# Editing a nanobody against the molybdopterin synthase sulfur carrier subunit

The target is the molybdopterin synthase sulfur carrier subunit from Bacillota.

Target sequence: MINVLFFAAIREEAGVEQVTVDKQDITVKELKEYVQETYKLSSLKQTMTAVNEEFVTDEETIGTGDTVAFIPPVSGG

Starting nanobody, numbered sequentially along the chain: QVQLVESGGGLVQAGASLRLSCAASGSTFNGILPIYGWYRQAPGKQRELVAAINIGTDSTNYADSVKGRFTISRDRAKNMVYLQMNSLKPEDTAVYYCNFRRYSLSDEYDSWGQGTQVTVSS

The two are predicted to dock like this:
Amino acid sequence: MINVLFFAAIREEAGVEQVTVDKQDITVKELKEYVQETYKLSSLKQTMTAVNEEFVTDEETIGTGDTVAFIPPVSGG
Amino acid sequence: QVQLVESGGGLVQAGASLRLSCAASGSTFNGILPIYGWYRQAPGKQRELVAAINIGTDSTNYADSVKGRFTISRDRAKNMVYLQMNSLKPEDTAVYYCNFRRYSLSDEYDSWGQGTQVTVSS
């Protein structure tokens, strides 16, 4: 199980702050594609991603028990 | 509440370096993902992320346009965040803003500085 945290505009789009994803050994890119489709989100291409609070690239592999945060850049008004 | 003051901006020639500083003061952070960011806004453009640092882990993130030229860092003892800008280009001309953002599952907090102007002439 992978824990996924949604923040800011992404949280608003998803309607939920946190979900669990029953997958393992997938890349960040694959997880982005999965959650975009599953929760009907706008593109996560421009978001920062943290795995266990460490910024990572789309090529990083995510394992069971990891916590993934998708962090949109702050939009100034 | 965190208060932020930027300094270090100025007018420089293309190829020069500048170091921006962001002095933070105020309450202790509490939450997850305590992130300082440098953003910039050129006239008529949207504000864009330049660099970010998670001060809990010192993990960093950079916009592609500045990767390899800019470095974000921090000094915990002085409560300072820095942006070292090398090999400056005219397209780096903008007002640079320091931002602090802290997250919780139900809420987020952010604070902005007033900005510091960086102008790079050819």

All structures and binding effects described here were computed, not measured.

## The loops facing target Phe7, Phe55 and Ile71

The first mutant was L33F/A52P. In CDR1, Leu33 had packed against target Phe7, Glu53 and Ile71, and in CDR2, Ala52 against target Met48 and Phe55. What the pair did, in the prediction, was reduce binding. No reliable pose emerged, so the starting design remained the incumbent. Phenylalanine may have crowded its site, or proline strained the backbone.

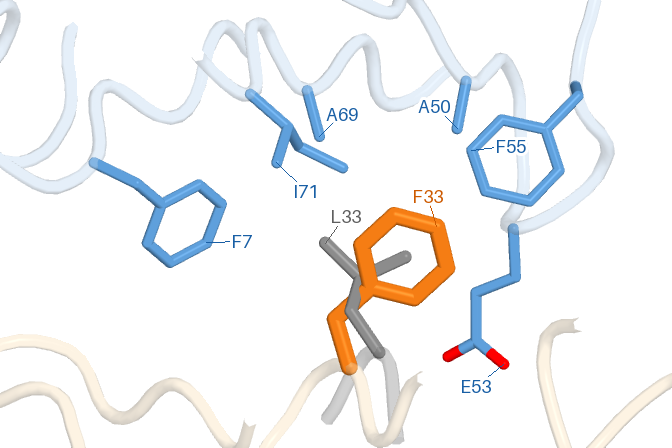
L33F near target Phe7, Glu53, Phe55 and Ile71, with the old side chain gray, the new one orange and target residues blue. Dashes in these pictures mark polar contacts in a single prediction; the text counts only contacts that most of the models share.

I32T/Y103L changed Ile32, which had rested on target Phe7, and CDR3's Tyr103, which had met target Phe7 and Ile71. This mutant was predicted to be on par with the incumbent and was not kept. Thr32 only grazed target Glu53, while Leu103 preserved tyrosine's contacts, suggesting that this greasy patch did not require an aromatic partner.

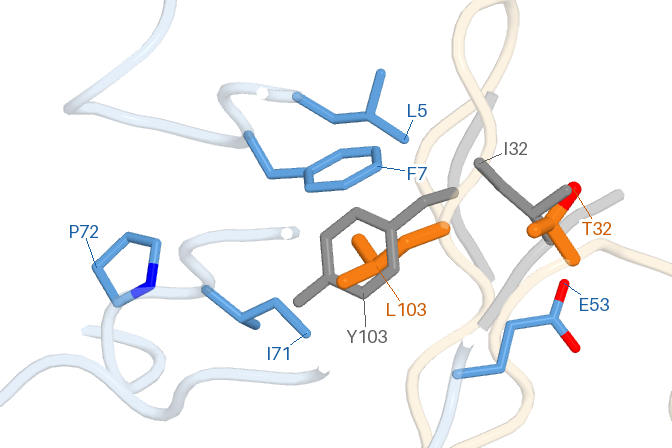
I32T and Y103L beside target Phe7, Glu53 and Ile71.

R101E/L105F altered CDR3, where Arg101 had lain against target Val74 and Leu105 against target Glu17. The calculation flagged it as probably looser than the incumbent. Its placement was uncertain, so neither the charge reversal nor the bulkier ring could be singled out.

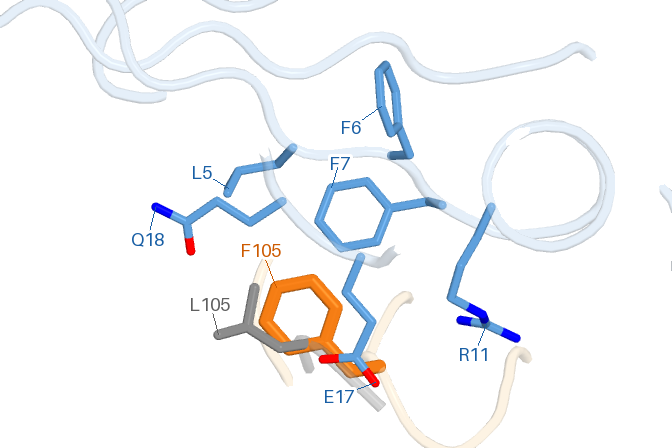
L105F near target Phe7, Arg11, Glu17 and Gln18.

A52Q/S104P replaced the alanine facing target Met48 and Phe55, and a serine that had skimmed target Phe7 and Arg11. Predicted binding fell sharply, and no dependable pose was found. Glutamine may have been too large and polar for that hydrophobic spot, and proline could have distorted CDR3.

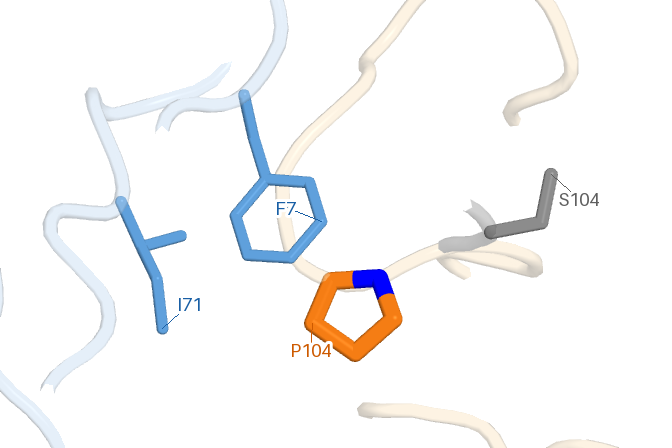
S104P near target Phe7 and Ile71, with the mutant laid onto the earlier design's pose.

L33M/N61Q lengthened two side chains: Leu33, against target Phe7, Glu53 and Ile71, and Asn61, against target Met48 and Phe55. The model made this a likely poorer binder than the incumbent, again without a trustworthy pose. Both edits preserved the general chemistry, so shape may have mattered at one or both sites.

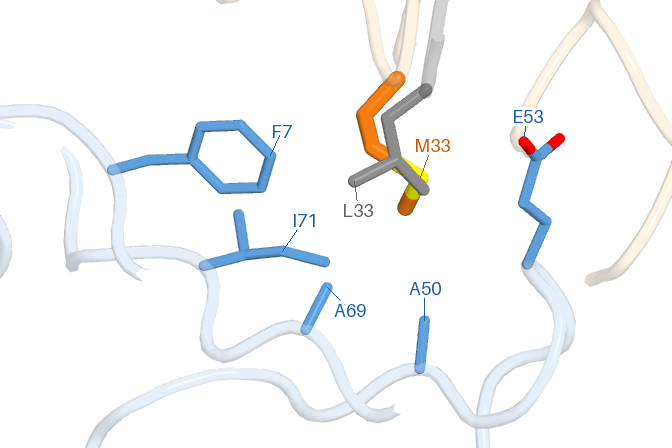
L33M among target Phe7, Glu53 and Ile71.

## CDR2 and the target's Glu53–Phe55 loop

N54L/Y103L revisited the tyrosine on target Phe7 and Ile71 and replaced Asn54, which had hydrogen-bonded to the backbone of target Glu53. It came out as probably tighter in the calculation and became the incumbent.

Leu54 traded the hydrogen bond for packing along target Glu53, Glu54 and Phe55, and Leu103 kept tyrosine's partners. Elsewhere, Ser104 gained a backbone hydrogen bond to target Arg11, and Ile35 lost its packing on target Phe55. Leucine plausibly suited the aromatic ring and the glutamates' nonpolar stems. Y103L's earlier neutral pairing pointed toward N54L as the cause, though neither edit was tested alone.

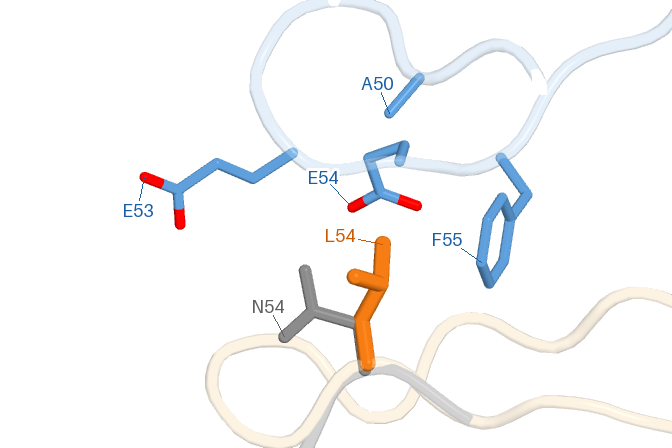
N54L against target Glu53, Glu54 and Phe55.

L54V/S106E shortened that new leucine on target Glu53–Phe55 and replaced Ser106, which had brushed target Arg11. Its computed effect was to weaken binding, so Leu54 stayed. Val54 no longer reached target Glu54, and Glu106 found no stable partner. Leu33 shifted from target Phe7 to Glu53, and Ala52 lost target Met48. Valine may have been too short to hold the arrangement.

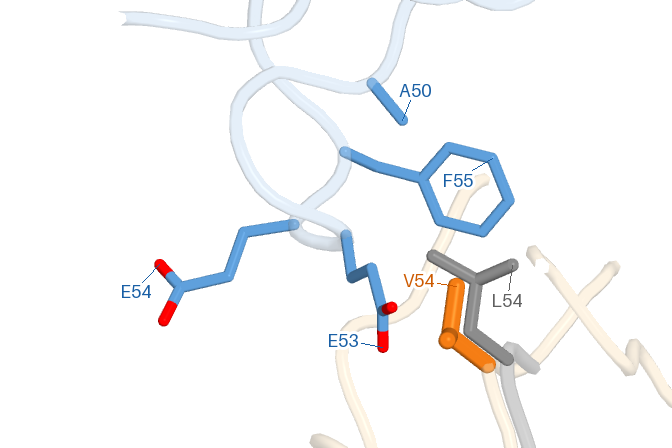
L54V beside target Glu53, Glu54 and Phe55.

I35T/A52R put polar residues in place of Ile35, on target Ile71, and Ala52, on target Met48 and Phe55. The prediction was a far poorer binder than the incumbent, with no credible pose. Pressing a hydroxyl and a large charged group against hydrophobic surface was probably costly.

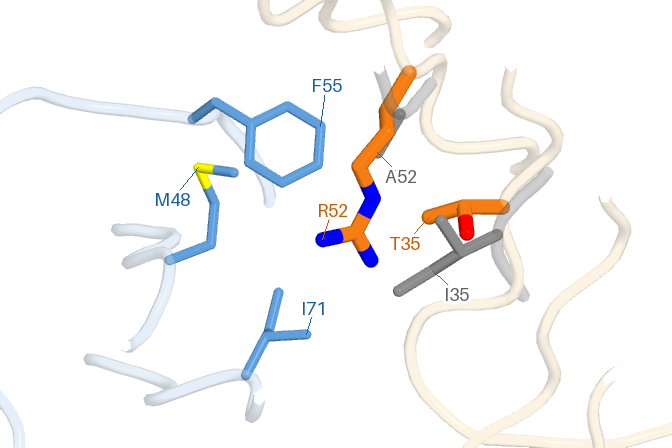
I35T and A52R facing target Met48, Phe55 and Ile71.

G56R/S106T changed Gly56, which had made no lasting target contact, and Ser106, at the fringe of target Arg11. It was flagged as probably tighter in the model, and both edits entered the incumbent. Arg56 formed a salt bridge with target Glu53, while Thr106 still only skimmed Arg11. The charge pair was the likelier explanation, although it was not isolated.

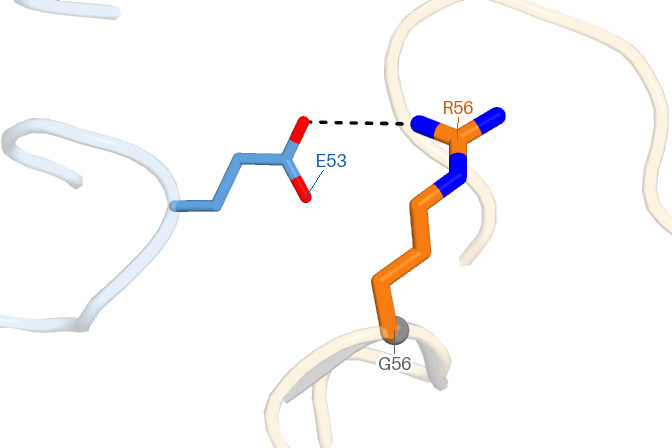
G56R next to target Glu53.

I32L/R56M removed the arginine bridging to target Glu53 and changed Ile32, by then only lightly touching target Leu5, Phe7 and Glu53. What this did, by prediction, was reduce binding, and the incumbent stood. Leu32 packed on target Phe7, but Met56 scarcely met Glu53. Since methionine is long but uncharged, the result supported a role for positive charge at 56.

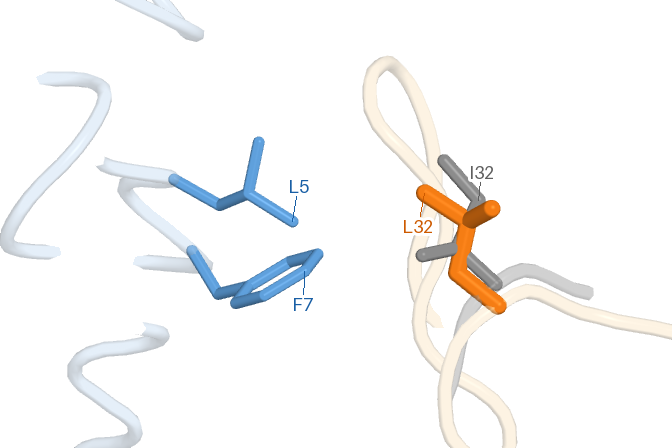
I32L near target Leu5 and Phe7.

## CDR3 and CDR2 along the target's polar edges

S104D/D110Y replaced Ser104, whose backbone had bonded to target Arg11, and Asp110, which had grazed target Val74. The mutant was modelled as roughly level with the incumbent and was set aside. Tyr110 packed on Val74, while Asp104 lacked the backbone bond and merely brushed target Phe7. A gain and a loss may have cancelled.

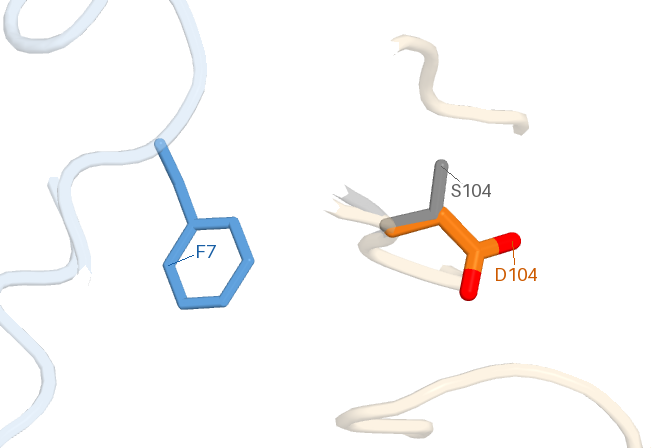
S104D near target Phe7.

T57N/L105V changed Thr57, which had bonded to target Glu53's backbone and packed on Glu53 and Glu54, along with Leu105, on target Glu17. The calculation marked it as probably much looser than the incumbent. Asn57 kept the hydrogen bond but lost the packing, and Val105 still met Glu17. Threonine's methyl group may have mattered, though these contacts hardly explained so large a drop.

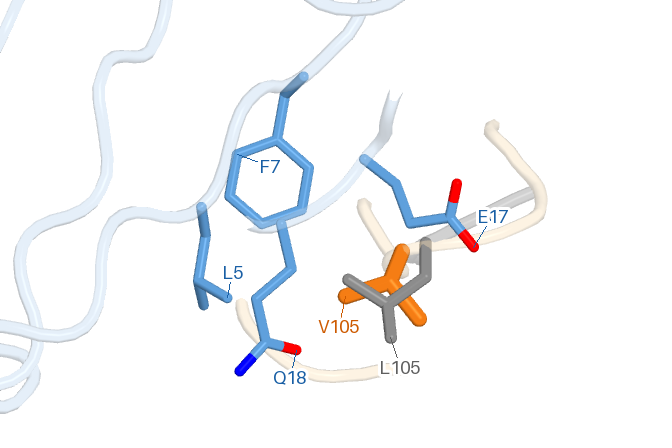
L105V near target Glu17 and Gln18.

S59V/D110N replaced Ser59, which had packed on target Glu54 and bonded to target Phe55's backbone, and Asp110, at the edge of target Val74. Computed binding dropped steeply, and the pose could not be trusted. Valine has no hydroxyl for hydrogen bonding, and its branch may have crowded the target loop.

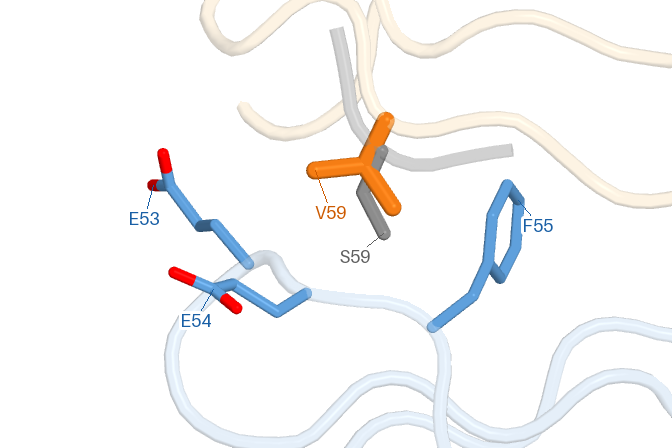
S59V beside target Glu53, Glu54 and Phe55.

S59N/L105Q put amides in place of the same serine, on target Glu54 and Phe55, and of Leu105, on target Glu17. This too was predicted to be a far poorer binder than the incumbent.

Yet Asn59 retained serine's contacts, Gln105 kept Glu17 and added a hydrogen bond to target Gln18, and Arg56 gained packing on target Glu53. The visible loss was distant: framework Tyr39 no longer bonded to target Val74's backbone. The larger residue at 59 may have nudged the whole binder, but the contacts left the cause unclear.

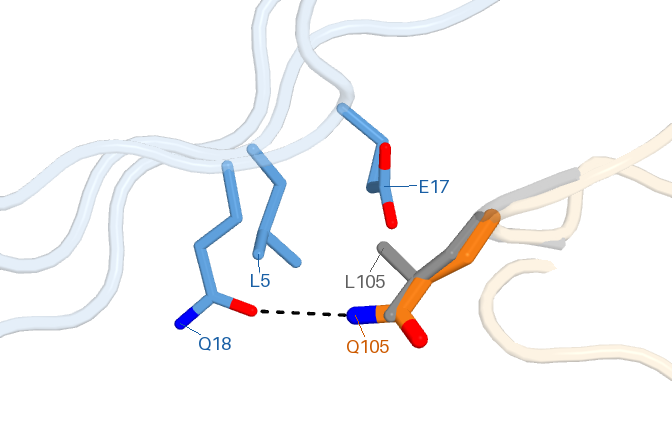
L105Q near target Glu17 and Gln18.

## The rim of the hydrophobic face

I32W/A52I enlarged Ile32, loosely near target Leu5, Phe7 and Glu53, and Ala52, against target Met48 and Phe55. The model flagged it as probably looser than the incumbent. Trp32 packed on target Leu5 and Ile52 kept alanine's partners, but Ile35 and Leu103 both lost target Ile71, and Leu54 lost target Glu54. The added bulk may have propped the surfaces apart.

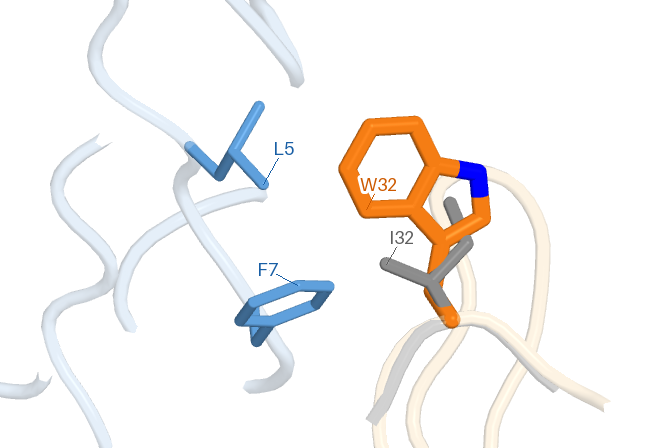
I32W beside target Leu5 and Phe7.

I35L/S104D changed Ile35, which had packed on target Ile71, and Ser104, with its backbone bond to target Arg11. What it did, in the prediction, was boost binding, and it became the incumbent.

Leu35 only lightly touched target Met48 and Phe55, Asp104 kept the backbone bond this time, and Leu33 regained packing on target Glu53. Leucine may have let its neighbours settle, and aspartate's charge may have suited nearby Arg11. Still, S104D had brought no net gain alongside D110Y, and the contacts did not clearly explain the improvement.

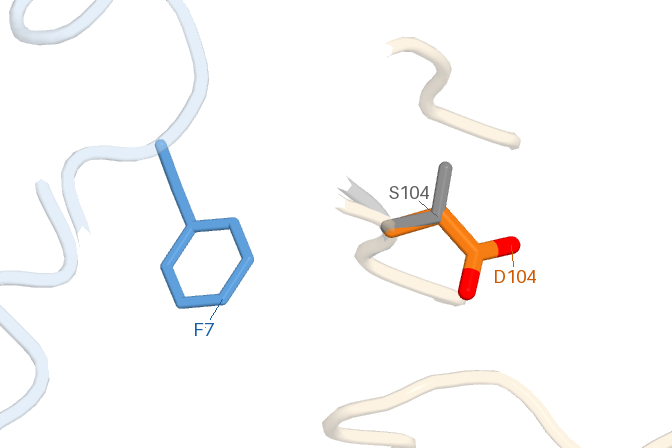
S104D near target Phe7.

## The resulting interface

That last mutant was the best overall. Carrying I35L, N54L, G56R, Y103L, S104D and S106T, it was predicted to bind far better than the starting design, with a confidently modelled interface.

Final sequence: QVQLVESGGGLVQAGASLRLSCAASGSTFNGILPLYGWYRQAPGKQRELVAAILIRTDSTNYADSVKGRFTISRDRAKNMVYLQMNSLKPEDTAVYYCNFRRLDLTDEYDSWGQGTQVTVSS

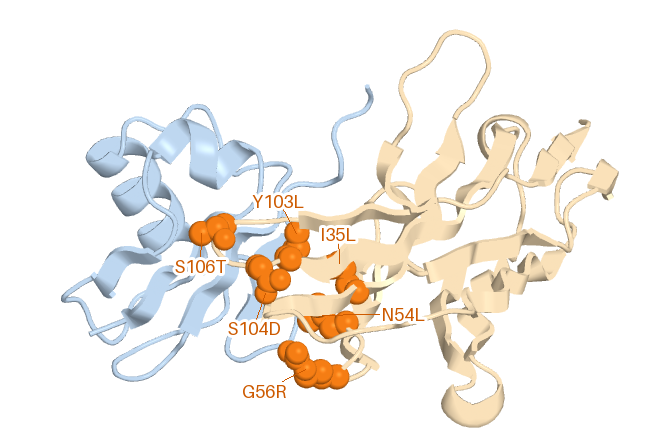
The whole final complex, with the target pale blue, the binder pale orange and side chains that differ from the start as orange spheres.

## What this target wants from a binder

The predictions favored moderately sized side chains over the target's hydrophobic face: leucines at binder positions 33 and 103 on target Phe7 and Ile71, and Ala52 and Asn61 on target Met48 and Phe55. Position 35 did best with a lightly contacting leucine.

Along the target's acidic Glu53–Phe55 loop, they favored leucine at 54 for packing, arginine at 56 for a salt bridge, and the small hydroxyl residues Thr57 and Ser59 for hydrogen bonds to the target backbone.

Around target Arg11, the favored design used backbone hydrogen bonds from Asp104 and Leu105 and a salt bridge from Glu108, with Leu105 also packing on target Glu17. Binder Tyr39, Arg101 and Trp112 held target Val74, although the tyrosine and tryptophan were never varied.

The predictions argued against enlarging Ala52, shortening Leu54, removing Arg56's charge, or replacing Leu33, Thr57, Ser59 or Leu105 with the residues tried. Because every edit came with a partner, these warnings are inferences, firmest at 52, 59 and 105, where different substitutions repeatedly accompanied weaker predicted binding.